A binder for this site faced two kinds of chemistry at once: a short helix presenting a positively charged lysine, and a loop in which greasy side chains lay among acidic ones. Charges need partners when they lose their water, while hydrocarbon surfaces need a close fit. The target was a Cache domain-containing protein from Limnobacter, and the binder was an antibody Fv. All structures and binding effects here were model predictions, and none was an experimental finding.

Target sequence: MRKIFSAVLLSLSLAGTSAMADNATKEQAVALVKEAAAAVKGSGKDAVIKEVNAKDEKWFKGELYLIVLDMSGAHLAHPTNQKLLGKSMLDLPDVDGKMFRQERVDIAKGKGEGWVDYKYKNPQSGKVEDKTLYVFKQGDVILSAGIYK

Starting Fv: VH: EVQLQESGPSLVKPSQTLSLTCSVTGDSITNDKWSWIRKFPGNKLEYMGYINNDGKTKYHPSLKSRISITRDTSKNQYYLQLNSVTTEDTATYYCASDFDGVWGAGTTVTVSS VL: DIVLTQSPATLSVTPGDSVSLSCRASQSVRVVLHWYQQKSHESPRLLIKYAFVRASGIPSRFSGSGSGTDFTLSINSVETEDFGMYFCQQSLEFPTTFGGGTKLEIK

Structure prediction before any mutation:
């Protein structure tokens, strides 16, 4: 009885999971990155890197996904673009010239976590939109996930 | 280092379909956005459209009813089809990598009776 | 469509001269403007991306500047291999568009 209707609310959460894939939040980005940080600490970075590069659903939730960088900012894992692996892209700005990838590395080396705002041309809407990256240093890797603001 | 090479007919009759192949070496076609660009007599360039790393396409609005861009990942090739050509489609056709900014040498196609 | 207007159409120089090529956009493209070189019977070669970032392998005598609607490609001390066509491209707004080009030729 109580379990069934709680499961029905969880079934609405499954429908909400579909909606969450379309409307990722700051809280979801932090949760994803912190879950990855725990996995790096527990199972090691190589396991997480392999899973991200394999597009494992643990780390890839539609528009919300994990990337892994080394401390120089070079990509160790990216779920949708293997061409980035080994590249830092620090010299490539956003559409307004902001060096947001360098800022990500600076935050990781400094405070160890934070947010980086940047401008992105959204291919779906065709508009320049505000995005933000959550950045978290765990050991010798930088974990990051991005959302629309 | 990525390299691209266009191949296909140099002469196509009006109302026929123009079909071109881009052969890619030095990178997987699943790793980039791949485009077709043409240069008309008089040196005007037109970006025709692209196929993305996930296989989704986007086409220039003026060509949307006539153009198709497809790929074969096993051959590391992508293709242009342009239907119902006219003499106004006479141009040099290039394939290109968006990420690397690398273009093929181009292939000249004349549309003539 | 965003129109890119390049000037001058032709620029005649002696090797060793320094030059600037202009590209103007009909509306702001922010910094999403790229420069290419094309020599006769060759593929276009990417020089500058995002207004000011040199592409890999491009000599430091090439530089780019500008934002919004006005952009400049500068070549310090032109070398004999630099003669050819130069064109700009914006990729902020689809469809991506190109300038008409500037021909850099020996005086």
């Amino acid at each position: 009885m109580r379990k069934i209707f709680s499961a029905v609310l969880l079934s609405l959460s499954l429908a909400g999971t579909s909606a969450m894939a379309d409307n990722a939040t700051k809280e979801q980005a932090v949760a994803l990155v912190k879950e990855a940080a725990a996995a790096v600490k527990g199972s090691g970075k190589d396991a997480v890197i392999k899973e991200v590069n394999a597009k494992d659903e643990k780390w890839f939730k539609g528009e919300l996904y994990l990337i892994v960088l080394d401390m120089s900012g070079a990509h160790l894992a990216h779920p949708t673009n293997q061409k980035l692996l080994g590249k830092s892209m620090l010299d490539l700005p956003d559409v307004d010239g902001k060096m947001f990838r360098q800022e990500r590395v600076d935050i990781a080396k400094g405070k160890g976590e934070g947010w980086v705002d940047y401008k992105y041309k959204n291919p779906q809407s065709g508009k320049v939109e505000d995005k933000t990256l959550y950045v978290f240093k765990q050991g010798d890797v930088i974990l990051s996930a991005g959302i629309y603001k | 280092e990525v390299q691209l090479q266009e191949s296909g007919p140099s002469l196509v009759k009006p109302s026929q379909t123009l079909s071109l192949t881009c052969s890619v070496t030095g990178d997987s076609i699943t790793n980039d956005k791949w485009s077709w660009i043409r240069k008309f007599p008089g040196n005007k360039l037109e970006y025709m459209g692209y196929i993305n790393n996930d296989g989704k396409t986007k086409y220039h609005p003026s060509l949307k009813s006539r153009i198709s861009i497809t790929r074969d990942t096993s051959k590391n090739q992508y293709y242009l089809q342009l239907n119902s050509v006219t003499t106004e489609d006479t141009a040099t056709y290039y394939c290109a990598s968006d990420f690397d900014g690398v273009w093929g040498a181009g292939t000249t196609v004349t549309v003539s009776s | 469509d965003i129109v890119l207007t390049q000037s001058p159409a032709t620029l005649s120089v002696t090797p060793g001269d320094s030059v600037s090529l202009s590209c103007r956009a009909s509306q702001s493209v922010r910094v999403v403007l790229h420069w290419y070189q094309q020599k006769s019977h060759e593929s276009p070669r990417l020089l500058i991306k995002y207004a000011f970032v040199r592409a890999s392998g491009i000599p430091s005598r090439f530089s780019g500047s500008g934002s919004g609607t006005d952009f400049t490609l500068s070549i310090n001390s032109v070398e004999t291999e630099d003669f050819g066509m130069y064109f700009c491209q914006q990729s902020l707004e689809f469809p991506t568009t190109f300038g008409g080009g500037t021909k850099l030729e020996i005086k």

Binder residues carry H: for the heavy chain or L: for the light chain, and target residues have no prefix. Numbering runs sequentially along each chain, without an antibody numbering scheme.

At the start, the heavy chain faced the helix. H:Asp27, H:Asp32 and H:Asp100 formed salt bridges with Lys83, and H:Phe99 lay against Lys83, Leu84 and Met89. The light chain covered the loop from Asp91 to Met99, with L:Arg30 pairing with Asp96 and L:Val31 making a backbone hydrogen bond to Val95. L:Glu93 paired with Lys121 on a strand. Each mutant was compared with the template, meaning the best design up to that point, initially this Fv.

Next to the template, the H:N53W mutant was predicted to bind the target about equally well. H:Asn53, in CDR-H2, had hydrogen-bonded to the backbone of Thr80, whereas the bulky indole only grazed that residue. Elsewhere, H:Phe99 picked up contact with Lys87. Either the hydrogen bond was worth little or the new packing offset its loss. The template stayed.

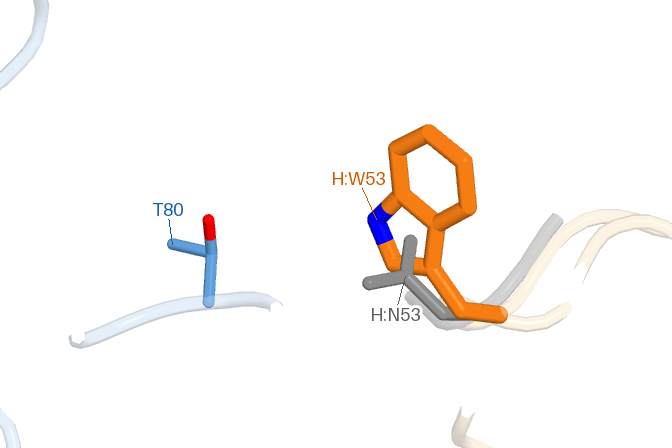
H:N53W beside Thr80, with the old side chain gray, the new one orange and target residues blue, as in every close-up. Each close-up shows one of several predicted models, with close polar atoms joined by dashes; the discussion ignores those that don't recur across predictions.

The predicted outcome of H:N31S, H:S97I and L:F52Y together was a loss of binding. Serine at H:31 kept a faint touch on Lys83 but not on Asn81 or Gln82, and isoleucine at H:97 lost the serine's marginal contact with Lys83. In CDR-L2, L:Phe52 had rested on Pro93, Gly97 and Met99; in a shifted pose, tyrosine instead hydrogen-bonded to the Gly97 backbone. Exchanging nonpolar packing for a polar bond may have been a poor trade, but no swap was isolated, and none was kept.

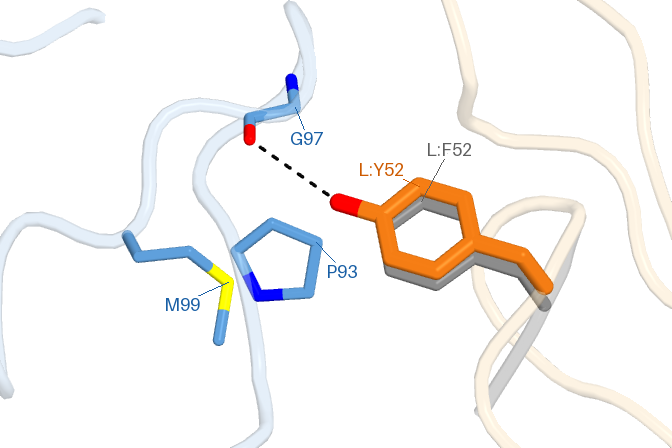
L:F52Y with Pro93, Gly97 and Met99.

Against the template, H:N53K likely won on predicted binding. Lysine, a long and flexible donor, preserved the hydrogen bond to the Thr80 backbone while the pose adjusted, and H:Phe99 gained contact with Lys87. That contact had also appeared with tryptophan, so it was not sufficient alone. Perhaps the benefit came from having both it and the hydrogen bond. This mutant became the template.

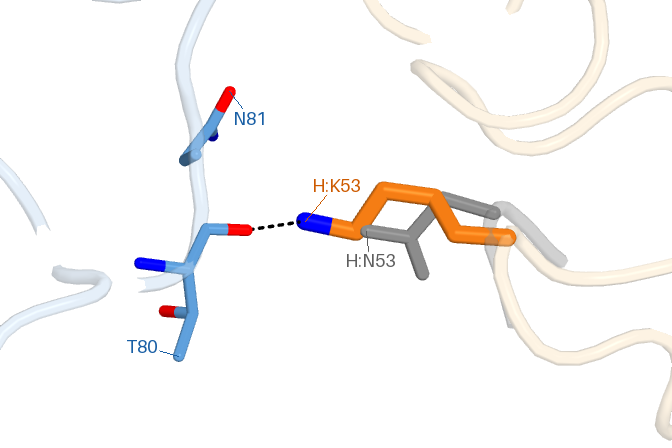
H:N53K near Thr80 and Asn81, with the old binder laid onto the new pose.

My read on H:D27H, H:D100K and L:V53P, made together, was a large drop in predicted affinity. No reliable complex emerged, so only the old contacts could guide interpretation. Both aspartates had paired with Lys83, and lysine at H:100 would have set like charges face to face. L:Val53 had leaned on Asp91, and proline could have strained CDR-L2. Any of these might have contributed, and all were dropped.

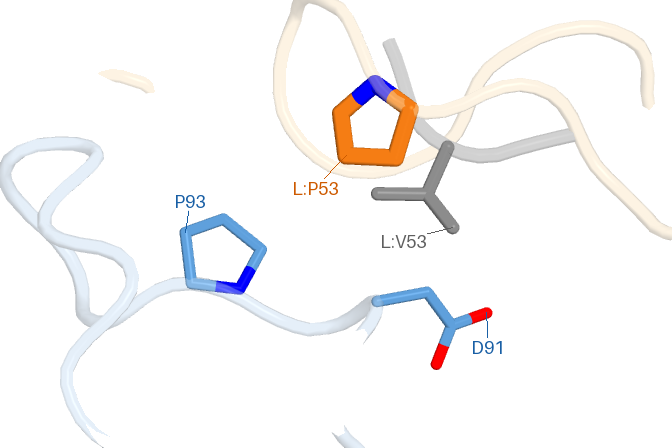
L:V53P with Asp91 and Pro93.

The mutant combining L:R30K, L:K49E and L:F94Y was predicted to bind less well than the template. Lysine at L:30 retained the Asp96 salt bridge and contact with Val95 and Val128, but lost arginine's packing against Asp96. Glutamate at framework position L:49 still met Leu92, and the new L:Tyr94 just brushed Lys121.

As the pose moved, L:Glu93 lost its salt bridge to Lys121, H:Phe99 left Lys87 and L:Tyr50 left Leu92. The cost thus seemed to be spread well beyond the swapped positions. The template was retained.

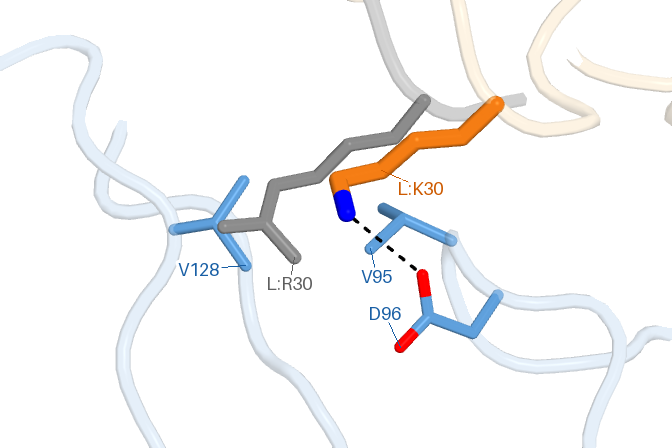
L:R30K with Val95, Asp96 and Val128.

For H:D100L, L:V32F and L:S56W together, the computed outcome was a severe loss of binding. The Fv could not be placed with confidence. Leucine could not replace the charge that H:Asp100 had offered Lys83, and phenylalanine may have overfilled the space where L:Val32 met Val95. L:Ser56 had made no lasting contact. The swaps could not be judged separately, and the mutant was discarded.

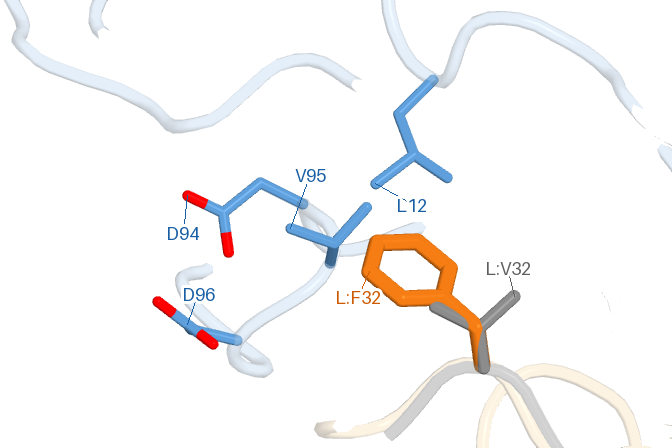
L:V32F near Leu12, Asp94, Val95 and Asp96, with the mutant laid onto the earlier design's pose.

The set L:R30I, L:Y50G and L:F94Y likely lost to the template by a wide margin in predicted binding. Again, no dependable pose was found. Isoleucine removed the charge that had paired with Asp96, and glycine removed the ring that had covered Leu92 and Pro93. L:Phe94 had not steadily engaged the target. Weakening the hold on the loop from both CDR-L1 and CDR-L2 was a plausible cause, and the template stood.

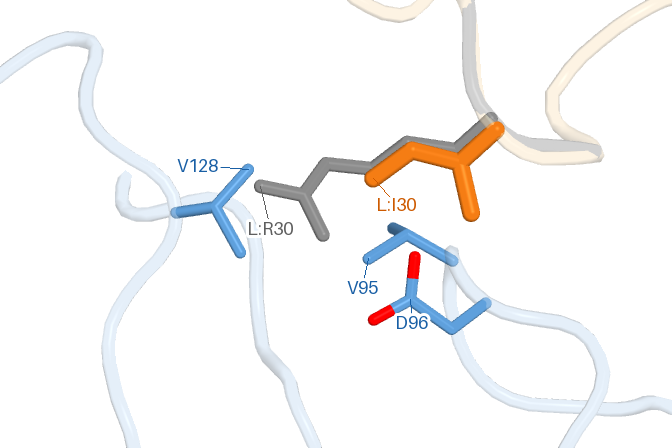
L:R30I with Val95, Asp96 and Val128, the mutant overlaid on the earlier design's pose.

My read on H:N52D was probably no real difference in predicted affinity. Neither the amide nor the similarly shaped carboxylate at this CDR-H2 position held a contact with the target, although the pose moved. The added charge apparently found nothing to attract or repel, and the swap was not kept.

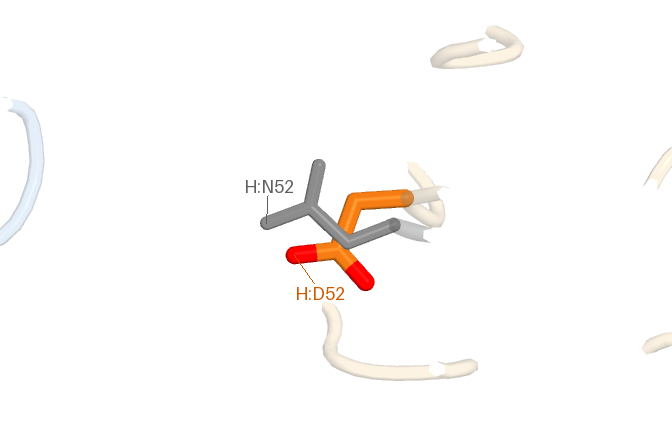
H:N52D, with no target residue close enough to be drawn.

Next to the template, the mutant carrying H:N31L, H:K33E and H:D54E was predicted to bind better. In CDR-H1, H:Asn31 had packed against Lys83, and with a shift in pose, leucine extended that packing to Gln82. Glutamine and lysine have polar tips but hydrocarbon stems, which a leucine can cover.

Glutamate at H:33 lightly touched Ser13 and Leu14, where lysine had made no steady contact, and the charge reversal may have suited the lysine-bearing surface. H:54 stayed clear of the target. No swap could be credited alone, and all three entered the new template.

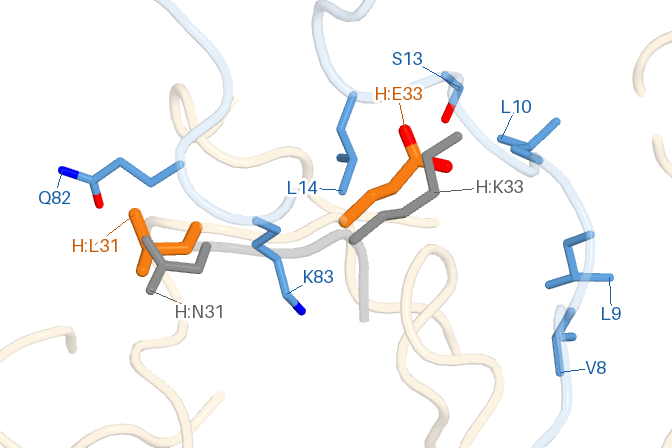
H:N31L and H:K33E with Val8, Leu9, Leu10, Ser13, Leu14, Gln82 and Lys83.

The modelled outcome of L:R30A was a large loss of binding. In CDR-L1, arginine had lain against Val95, Asp96 and Val128 while pairing its charge with Asp96. Alanine scarcely reached Val95 and Asp96, and the Fv adopted a different pose. This lone swap pointed to L:Arg30 as an anchor, probably through both length and charge, in keeping with the earlier lysine and isoleucine mutants. Arginine stayed.

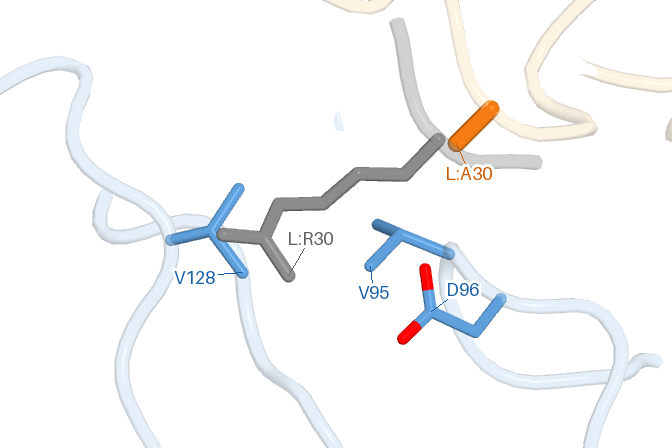
L:R30A with Val95, Asp96 and Val128.

Against the template, H:S35Y likely tied on predicted binding. Serine at this CDR-H1 position had no regular partner, while tyrosine reached Leu9 in a shifted pose. A ring suits a leucine, but this one belonged to a loop near the target's N terminus, whose possible mobility may have limited the reward. The swap was left out.

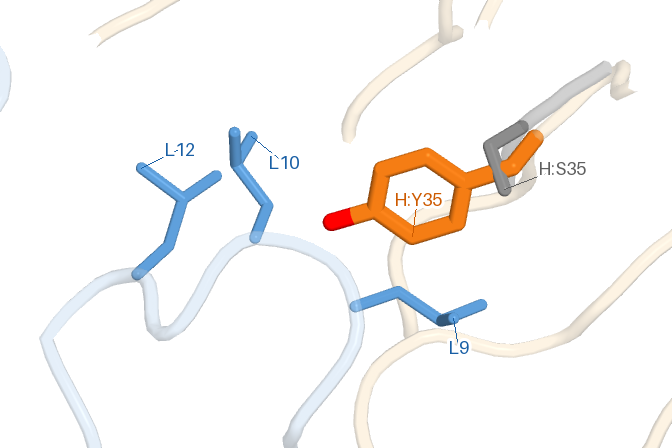
H:S35Y with Leu9, Leu10 and Leu12.

My read on H:F99Y, L:Y50S and L:A55S together was probably a loss in predicted affinity. In CDR-H3, H:Phe99 had nestled against Lys83, Leu84 and Lys87; tyrosine, with the pose displaced, only skimmed Asn81 and Lys83. Serine at L:50 still contacted Pro93, and L:55 remained off the target. The hydroxyl at H:99 may have fitted poorly among those hydrocarbon groups, though the smaller residue at L:50 could have shared the blame. The template was unchanged.

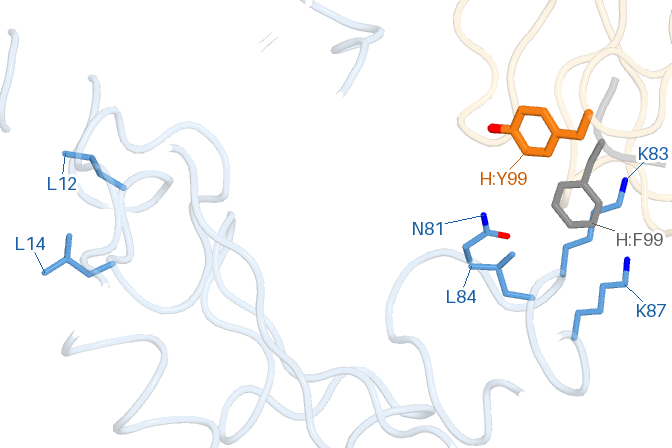
H:F99Y with Leu12, Leu14, Asn81, Lys83, Leu84 and Lys87.

The H:S97V mutant was expected to bind about as well as the template. Serine and valine each made only glancing contact with Lys83, despite a shift in pose. This CDR-H3 position seemed too peripheral for a small nonpolar group to matter, and serine was retained.

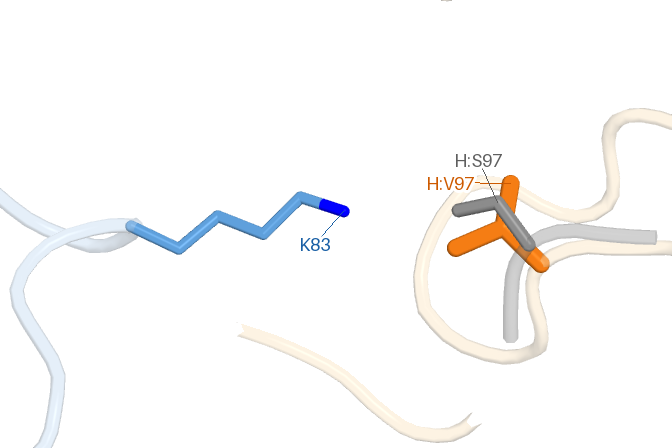
H:S97V beside Lys83.

The predicted outcome of L:T96V was no real change in binding. Replacing a hydroxyl with a methyl in CDR-L3 preserved the side chain's shape, but the pose moved and a faint contact with Leu10 disappeared. That contact had presumably contributed little. The template remained.

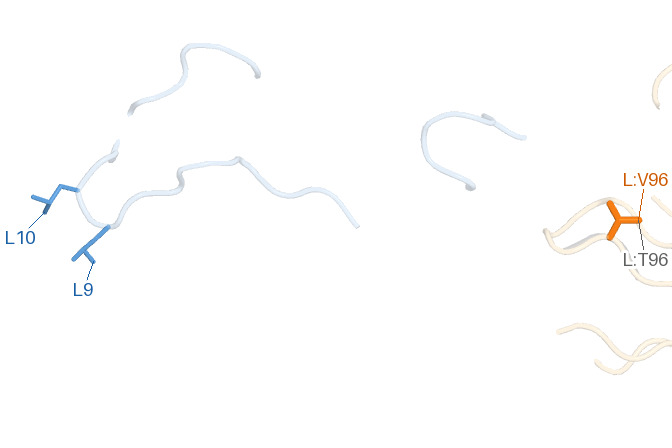
L:T96V with Leu9 and Leu10.

Against the template, H:D98N, L:S56N and L:L92H together likely lost on predicted binding. Neutralizing H:Asp98 ended its slight contacts with Val8, Leu9 and Leu10, and L:56 touched nothing steadily before or after. In the shifted pose, histidine at L:92 kept the backbone hydrogen bond to Lys121, which needs no particular side chain, but gave up leucine's packing on Val95. That lost packing was a reasonable suspect, though it was not isolated. None of the swaps was kept.

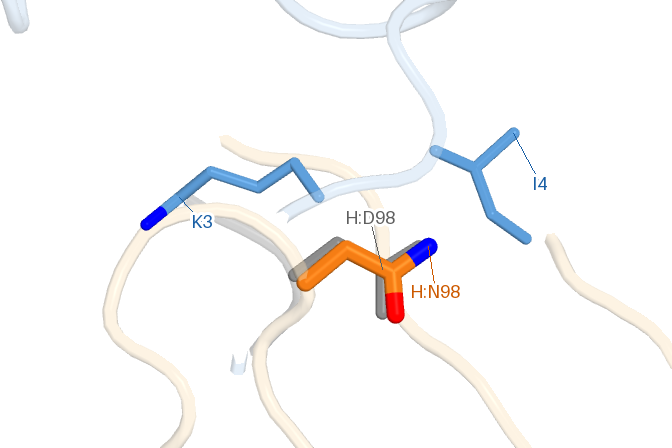
H:D98N near Lys3 and Ile4, with the old binder laid onto the new pose.

My read on L:Y50W was probably no real difference in predicted affinity. Tyrosine had rested on Pro93. As the pose shifted, tryptophan spread over Pro93, Asp94 and Val95 and hydrogen-bonded to the Leu10 backbone. The contacts did not explain why this broader footprint brought no gain, and tyrosine stayed.

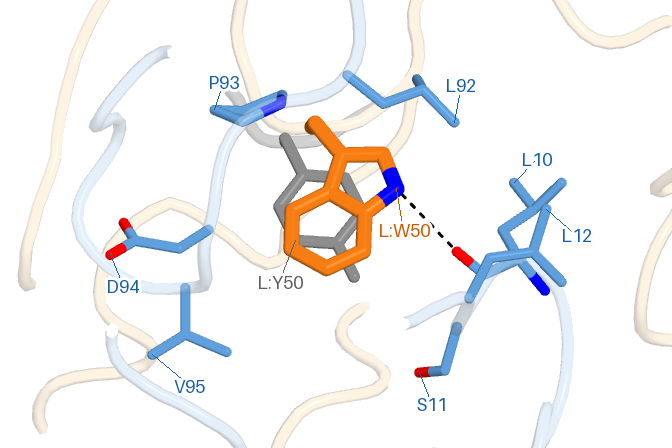
L:Y50W with Leu10, Ser11, Leu12, Leu92, Pro93, Asp94 and Val95.

The best design overall carried H:N31L, H:K33E, H:N53K and H:D54E, with the light chain unchanged. It was predicted to bind far better than the starting Fv, through a confidently modelled interface.

Final Fv: VH: EVQLQESGPSLVKPSQTLSLTCSVTGDSITLDEWSWIRKFPGNKLEYMGYINKEGKTKYHPSLKSRISITRDTSKNQYYLQLNSVTTEDTATYYCASDFDGVWGAGTTVTVSS VL: DIVLTQSPATLSVTPGDSVSLSCRASQSVRVVLHWYQQKSHESPRLLIKYAFVRASGIPSRFSGSGSGTDFTLSINSVETEDFGMYFCQQSLEFPTTFGGGTKLEIK

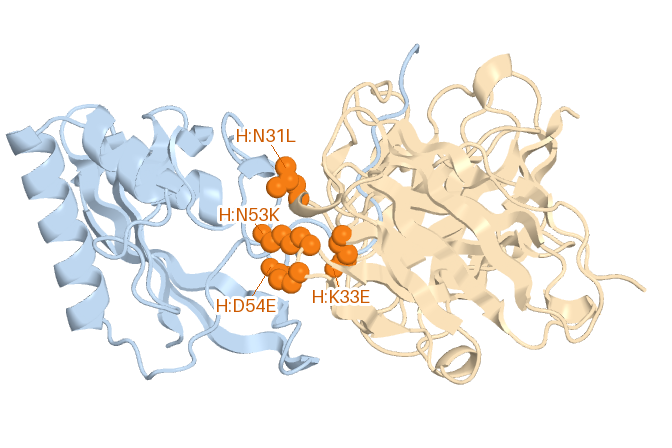
The whole final complex, with the target pale blue, the binder pale orange and side chains that differ from the start as orange spheres.

At the helix, the predictions favored surrounding Lys83 with acids, supplied by H:Asp27, H:Asp32 and H:Asp100, and covering the nearby hydrocarbon with H:Phe99 and probably H:Leu31. Lysine at H:53, bonded to the Thr80 backbone, was preferred over asparagine or tryptophan.

At the loop, they favored a long, positive side chain at L:30 to meet Asp96, with arginine the best supported choice. The best design also kept aliphatic L:Val31, L:Val32 and L:Leu92 around Val95, aromatic L:Tyr50 and L:Phe52 over Pro93, and acidic L:Glu93 opposite Lys121.

The clearest thing to avoid was truncating L:Arg30. Evidence from combined swaps also argued, less firmly, against removing acids near Lys83 or making H:99, L:52 and L:92 more polar. Extra contact with the target's N-terminal loop was not enough by itself to raise predicted binding.